# A nanobody against a Streptomycetaceae GIY-YIG domain-containing protein

The nanobody covers a patch near the C-terminus of its target, a GIY-YIG domain-containing protein from Streptomycetaceae. There, a short strand and its adjoining loops lie beside a helix and a loop bearing acidic side chains.

Target sequence: MTLGDQGGLGNYAEFKLSITQALGDQLAEHLAALTKAPLTAENLAKLPPLKGVYQLYRHGKLVYIGKADKSLPQRLSKHLRKLSGRENTDIDQITFTALSVDEDFNAVTPEELLIKKHQGDGEAPWNYNGFGINDPGRERDTTFFGPDHFDQLYPARLDWVIDGLPVGNVDLKSLLHIAKTNLPYTFRYAYYRDKKKVEFYAGFEIALATSEMTADEFFQLVSAQLPSPWQITVLPGYVVMYPEKLRSKSARKYYIEGESFPPDDLT

Starting nanobody: EVQLVESGGGLVQPGRSLTLSCAASGFTFDRYYMGWYRQAPGKQRELVAAILPRVPNYADSVKGRFTISRDNAKNSIYLQMNSLRPEDTALYYCAALGLRKSEELYWGQGTQVTVSS

The predicted pose of the binder on its target:
Amino acid sequence: MTLGDQGGLGNYAEFKLSITQALGDQLAEHLAALTKAPLTAENLAKLPPLKGVYQLYRHGKLVYIGKADKSLPQRLSKHLRKLSGRENTDIDQITFTALSVDEDFNAVTPEELLIKKHQGDGEAPWNYNGFGINDPGRERDTTFFGPDHFDQLYPARLDWVIDGLPVGNVDLKSLLHIAKTNLPYTFRYAYYRDKKKVEFYAGFEIALATSEMTADEFFQLVSAQLPSPWQITVLPGYVVMYPEKLRSKSARKYYIEGESFPPDDLT
Amino acid sequence: EVQLVESGGGLVQPGRSLTLSCAASGFTFDRYYMGWYRQAPGKQRELVAAILPRVPNYADSVKGRFTISRDNAKNSIYLQMNSLRPEDTALYYCAALGLRKSEELYWGQGTQVTVSS
């Protein structure tokens, strides 16, 4: 074996250590030694409410590396809820491992070390395909979402059942709030953060005969109450409602005045 | 003067079908949320089906069996009731609801539906 020919002194050599690589390798080994558990409410209830790092697997393959700054079960429960509201996830095939990390590791970022380790191997695709983003913002509402984007692969479910609806006459402001709270994905609508303008919705009433309906039924019903130019737009991973007729490059469906339309079926 | 006139009630055997009609006059029909309510003896009036303007919603007890429809040209709504059960026995009322709180609520006189073997 030929060792480095620089120096040539026999009494001198260079020692190089990548602390980030060595720490990342050891963290990855510890996580790989853990038994994967199904991502379920029952299994998450067994976790201590501690800070830490975790990995998500789909069909046994690593898809995501994340951290919990406060509570592992709380953070993982948010992912379970998000994934339960998506198509194509195969939720029964999603498993996790978790490692608690106390305050002594604040100067070291175990999540970043694990991401760097696995990014070189082409693993953990959800770390860079949009999984961590729930609301991409208004500037993305009309833009293109590529075919490898998390939301394109796992779009928001319109067959999700919204429950807890009040039977009888209900004002639209209250109804929108219940739906926004119930849905496992972003529903962003005009005025929802404006205390004065949101009262616009309180002037509309809807008579409900049922305490639950699918998101598809709900958006169709709500769109029927609102006049032109109000539109509900289903984007890959979230839904928006605004008084504007905008065409979105990645829209999956529109609801306008009680009717639904595919992306290019507006005449 | 606002009028809602129901028709089509009657006595039917379980498992059979019945169609209720409600003819409306005296207001701008296509601006109103329309519905069917029912009241069985000793019970509170309940909303069975509503439509606005083309989007129906149904009580869980009738979903899949009843269909509400609306004909704006005839100022009418209909309730197609299939697979009738004794529990559907009630006085059925047509109602017109305004789209806003300031608009008045109108009721018909009701039509009796009795389902018995």

All structures and outcomes here are computed rather than measured, and real binding may differ. Numbering runs sequentially along each chain, with no antibody scheme; every residue named above 117 belongs to the target, and the rest to the binder. Each variant is built on and compared with the working design, the best so far.

## CDR2 and its neighboring loops

What happens when Leu52 goes to Trp and Pro53 to Arg?

Predicted affinity falls sharply. In CDR2, Leu52 rests against target Gln225 and Pro53 grazes Ala224, both on the helix. The variant cannot be placed reliably. Added bulk or an altered loop shape could be responsible, but the two mutations cannot be separated.

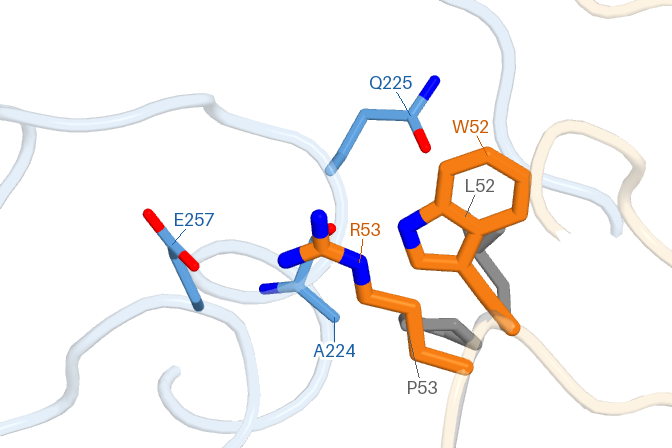
Leu52 to Trp and Pro53 to Arg, overlaid on the earlier pose, with old side chains gray, new ones orange, and target Ala224, Gln225 and Glu257 blue. Here and below, any dashes link polar atoms that lie close in one sampled model; the text goes by what most predictions agree on, which may be fewer bonds.

How does Asn57 to Ile fare together with Lys101 to Ser?

The pair is predicted to be very damaging. Asn57 in CDR2 hydrogen-bonds to the backbone of target Ala207 and Ala209 and lies against Leu208, while Lys101 in CDR3 contacts Glu205. No dependable complex emerges afterward. An isoleucine side chain cannot form those hydrogen bonds, though either mutation might contribute.

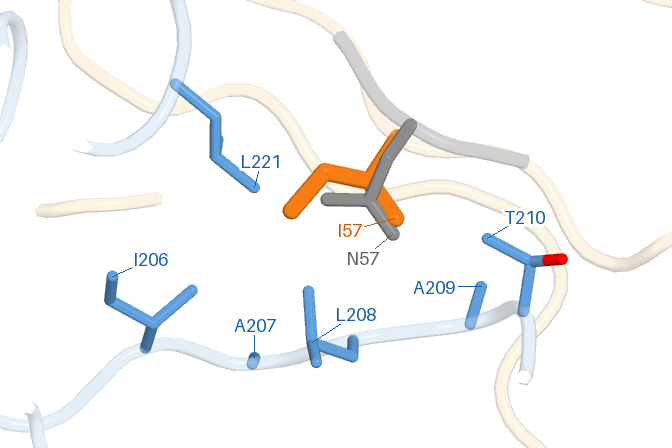
Asn57 to Ile, overlaid on the earlier pose beside target Ala207, Leu208 and Ala209.

What does Val55 to Thr do?

Computed binding goes down. Val55 in CDR2 nestles among target Gln220, Leu221 and Gly258, and with threonine the binder's position becomes uncertain. Threonine has nearly the same shape but replaces a methyl with a hydroxyl, suggesting that this spot prefers a nonpolar group.

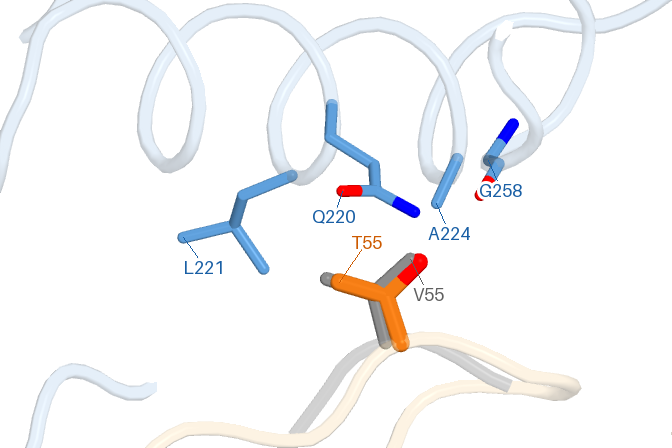
Val55 to Thr, superimposed on the earlier pose near target Gln220, Leu221 and Gly258.

What follows from Tyr33 to Asp with Val55 to Arg?

The calculation strongly disfavors this variant. Tyr33 in CDR1 covers target Ile206 and Ala207 and hydrogen-bonds to the Ala207 backbone, while Val55 sits against the helix. Both mutations bring charge to largely nonpolar contacts, which may explain why no reliable pose results.

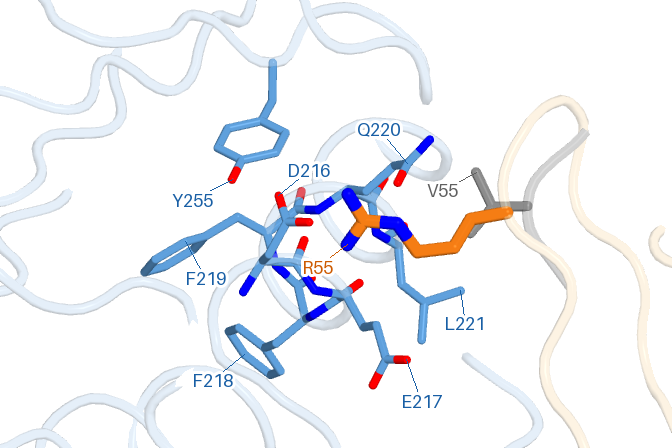
Val55 to Arg, overlaid on the earlier pose near target Glu217, Gln220 and Leu221.

And Tyr33 to Phe on its own?

Predicted binding is reduced. Phenylalanine keeps the ring that lies over target Ile206 and Ala207 but lacks the hydroxyl, and the model no longer settles on a pose. The hydrogen bond to the Ala207 backbone therefore seems to matter.

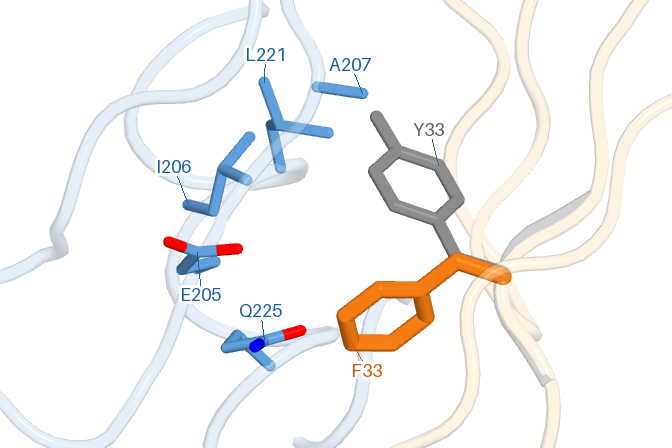
Tyr33 to Phe, superimposed on the earlier pose beside target Glu205, Ile206 and Ala207.

## The helix end and the acidic loop

How does the design respond to Leu99 to Arg?

Predicted affinity rises, and this variant becomes the working design. Leu99 in CDR3 pairs its backbone with that of target Glu205. Arginine keeps this hydrogen bond, adds one to the Ala224 backbone and leans on Gln225. Its long, hydrogen-donating side chain probably suits the carbonyl groups exposed at the end of a helix.

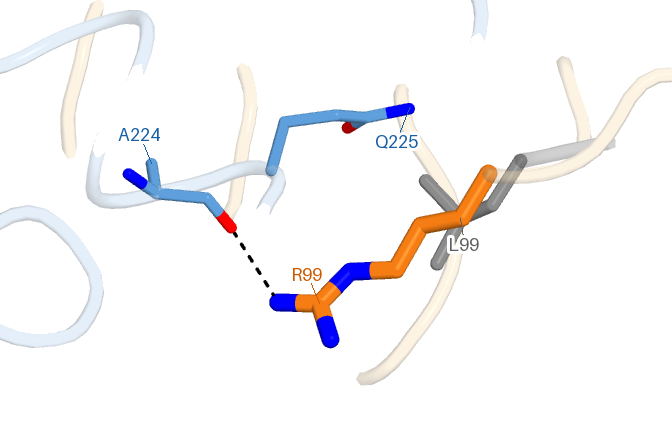
Leu99 to Arg, with target Ala224 and Gln225.

What is the effect of Arg54 to Lys plus Glu104 to Lys?

Computed binding goes up, and both mutations are carried forward. In CDR2, Lys54 retains arginine's salt bridge to target Glu259 but drops its hydrogen bond to the Glu257 backbone. Position 104 in CDR3 has no consistent target contact either way. Elsewhere, Leu52 loses its packing with Ala224, Arg99 its packing with Gln225, and Lys101 a backbone hydrogen bond with Gly203. The contacts do not explain the gain.

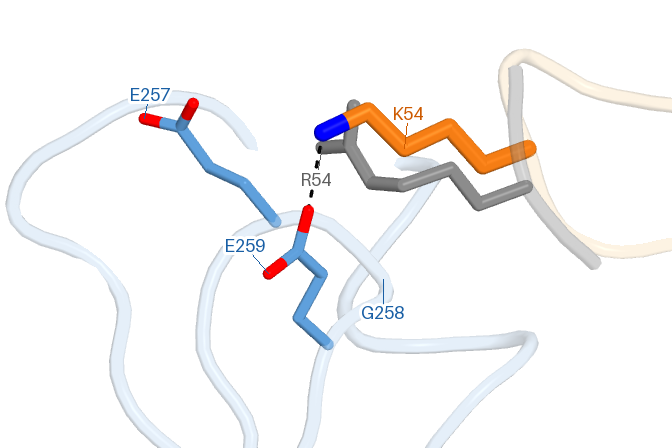
Arg54 to Lys, with target Glu257, Gly258 and Glu259.

## Along the target strand

What does Asn57 to Ile do by itself?

Predicted binding is greatly reduced. Asparagine's amide bonds to the backbone of target Ala207 and Ala209, whereas the isoleucine variant has no trustworthy pose. This mutation is thus enough for a large loss without any change at Lys101, probably because it leaves those backbone groups without a partner.

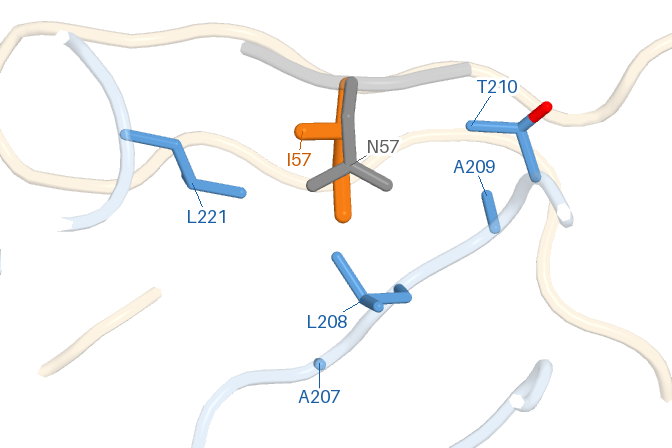
Asn57 to Ile, overlaid on the earlier pose near target Ala207, Ala209 and Leu221.

How do Ala59 to Leu and Arg99 to Lys fare together?

They are disfavored by the calculation. Position 59 in CDR2 only brushes target Ala209 with either side chain. Lys99 preserves the hydrogen bonds to the Glu205 and Ala224 backbones and also rests on Gln225. These contacts offer no clear reason for the decline.

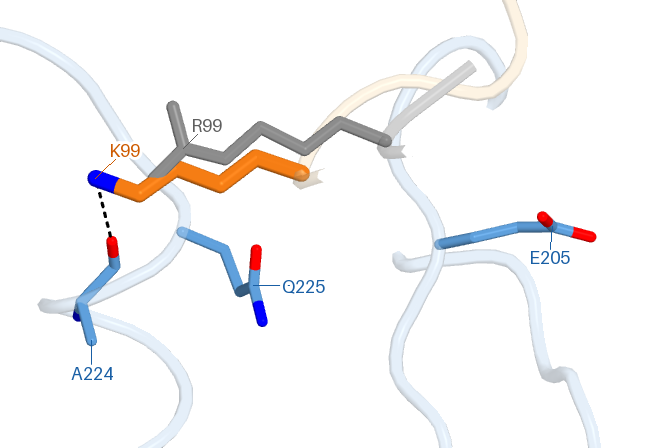
Arg99 to Lys, with target Glu205, Ala224 and Gln225.

What about Asn57 to Phe?

Computed binding goes down steeply. The ring cannot reproduce asparagine's hydrogen bonds to target Ala207 and Ala209, and the binder's placement becomes unreliable. Together with the isoleucine result, this suggests that nonpolar packing near Leu208 is no substitute for polar contact with the backbone.

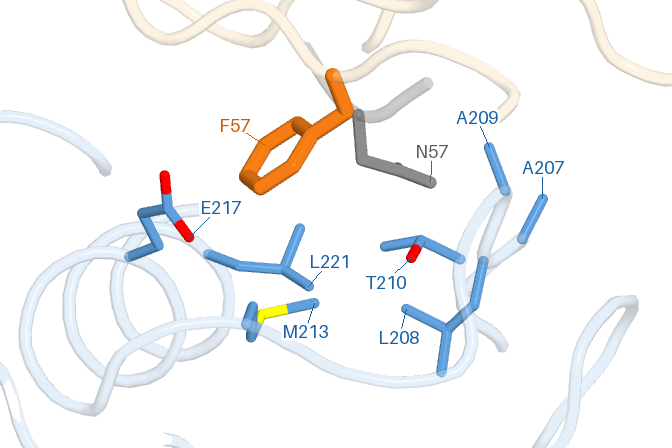
Asn57 to Phe, with target Ala207, Leu208, Ala209 and Met213.

What happens on changing Arg99 back to Leu?

Predicted affinity falls. Leucine keeps the backbone pairing with target Glu205 and bonds through its own backbone to Gln225, while Leu52 regains contact with Ala224. Arginine's hydrogen bond to the Ala224 backbone disappears, however, supporting the idea that this bond contributes. Arg99 stays.

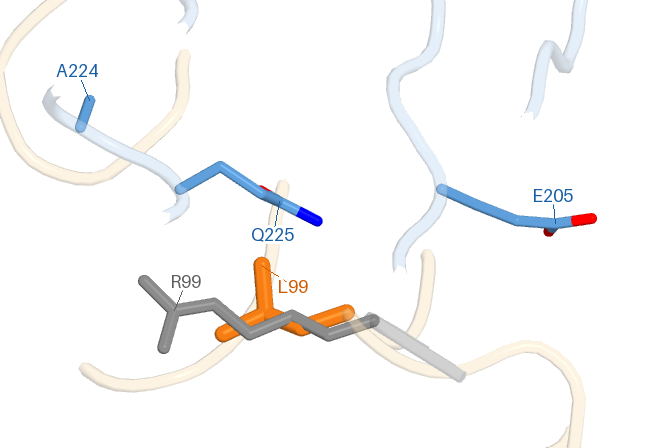
Arg99 to Leu, with target Glu205, Ala224 and Gln225.

What comes of Tyr58 to Asp with Gly98 to Asn?

The combination is predicted to be severely damaging. Tyr58 in CDR2 only skims target Ala209 and Thr210, as Gly98 in CDR3 does Glu205, yet the variant has no well-defined pose. Such light contacts explain little; either residue might instead support the binder's own shape.

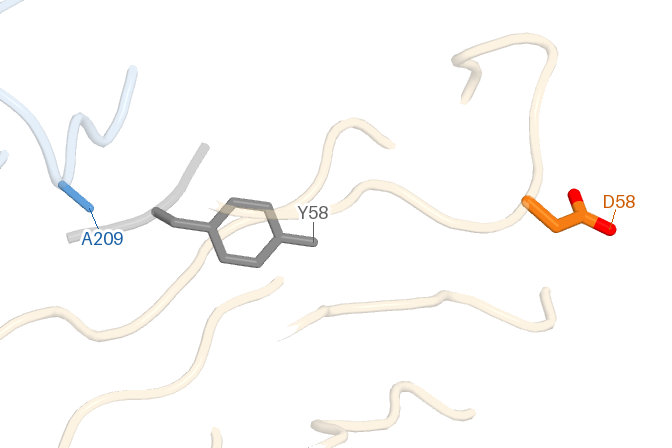
Tyr58 to Asp, superimposed on the earlier pose beside target Ala209.

How does Ala59 to Asp fare with Arg100 to Asn?

Predicted binding is much reduced. Asp59, like alanine, hardly reaches target Ala209. In CDR3, Arg100 lies against Phe204, whereas the shorter asparagine merely grazes Gly203 and Glu205. Losing arginine's contact with an aromatic residue is a plausible cause, although the new charge at position 59 may also count.

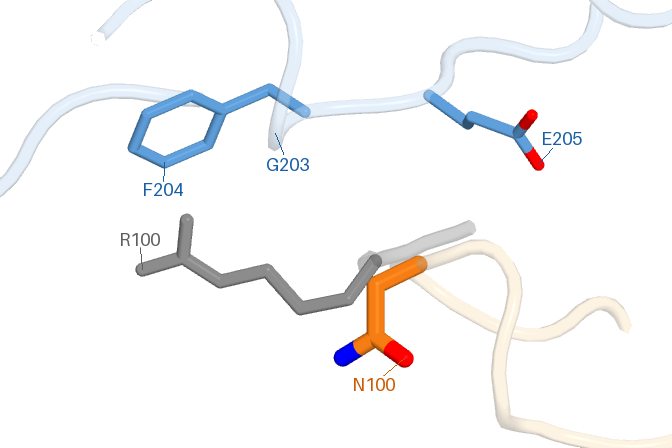
Arg100 to Asn, with target Gly203, Phe204 and Glu205.

## Between the helix and the acidic loop

What does Pro53 to Lys do?

It is predicted to be advantageous and joins the working design. Where proline scarcely meets target Ala224, lysine lies along it, hydrogen-bonds to its backbone and forms a salt bridge with Glu257. Leu52 and Arg99 regain their packing with Ala224 and Gln225, respectively, although Lys54 loses its salt bridge to Glu259. A flexible chain with a positive tip appears to serve both helix and loop. Arginine was tried here only alongside Trp52, so its own effect is unknown.

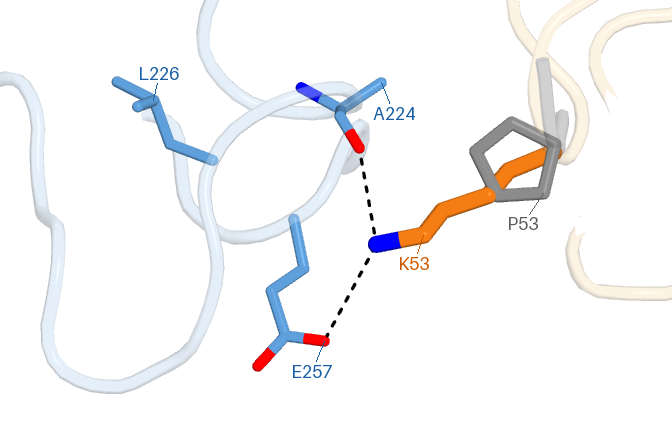
Pro53 to Lys, with target Ala224, Leu226 and Glu257.

What follows from Ala50 to Met and Lys53 to Met?

Computed binding goes down. Met50 in CDR2 makes fuller contact with target Ala207 than alanine does. Met53 still lies on Ala224 but lacks lysine's hydrogen bond and salt bridge, and Arg99 loses a hydrogen bond to Gln225. The missing polar contacts are a likely reason, though an effect of Met50 cannot be excluded.

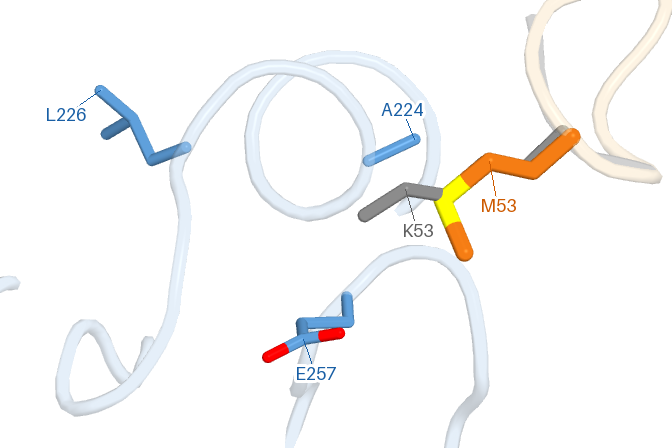
Lys53 to Met, with target Ala224, Leu226 and Glu257.

## The strand and the rim of the site

What is the result of Asn57 to Phe with Arg99 to His?

Predicted affinity falls a long way. Asn57 engages the backbone of target Ala207 and Ala209, and Arg99 bonds to Glu205, Ala224 and Gln225; the variant cannot be positioned with confidence. Phe57 alone has already caused a large predicted loss, so this says little about histidine.

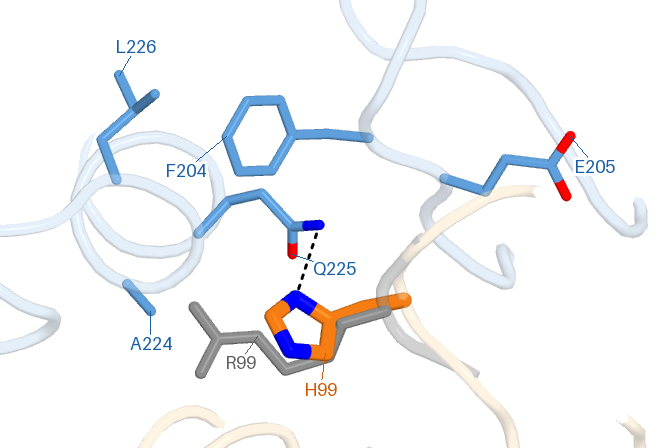
Arg99 to His, with target Phe204, Glu205, Ala224 and Gln225.

How does the design respond to Leu105 to Asn?

Predicted binding is essentially unchanged. Leu105 in CDR3 has no persistent target contact, and asparagine only brushes target Asn169, while Lys101 regains its backbone hydrogen bond with Gly203. The position seems peripheral, and the working design keeps leucine.

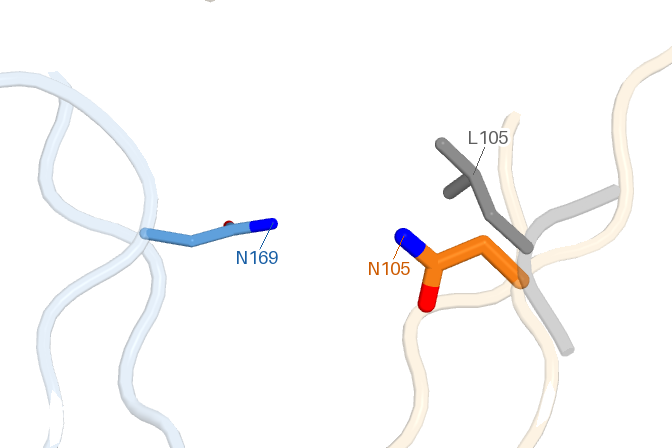
Leu105 to Asn, with target Asn169.

## The whole interface

The best design carries Pro53 to Lys, Arg54 to Lys, Leu99 to Arg and Glu104 to Lys. Its predicted binding is greatly improved over the start, and its interface is modelled with confidence.

Final nanobody: EVQLVESGGGLVQPGRSLTLSCAASGFTFDRYYMGWYRQAPGKQRELVAAILKKVPNYADSVKGRFTISRDNAKNSIYLQMNSLRPEDTALYYCAALGRRKSEKLYWGQGTQVTVSS

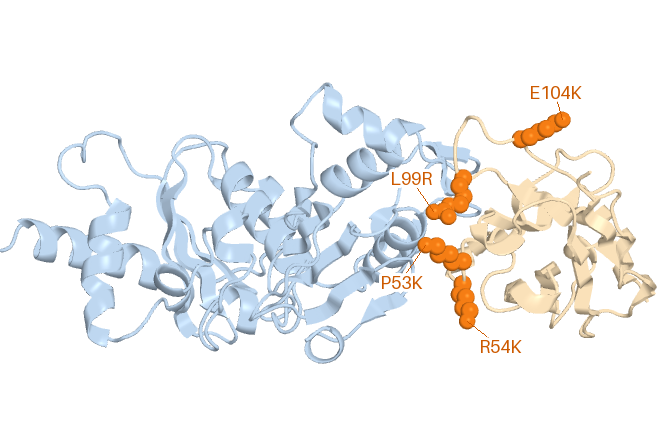
The final complex, with the target pale blue, the binder pale orange and side chains that differ from the start as orange spheres.

The predictions favor a binder that hydrogen-bonds to the target's backbone from Glu205 to Ala209, using the hydroxyl of Tyr33, the amide of Asn57 and the main chain of residue 99. At the helix, they favor nonpolar Val55 against Leu221, with long, positive Lys53 and Arg99 reaching the Ala224 backbone and Lys53 also pairing with Glu257. Leu47, Leu52, Asp60, Arg100 and Lys101 supply surrounding contacts whose individual worth is untested.

The changes to avoid, by these calculations, are hydrophobic replacements for Asn57, removal of the Tyr33 hydroxyl, polar groups at position 55, and nonpolar side chains at 53 or 99. Light contact does not guarantee that a position is free to vary, as the Tyr58 and Gly98 pair suggests.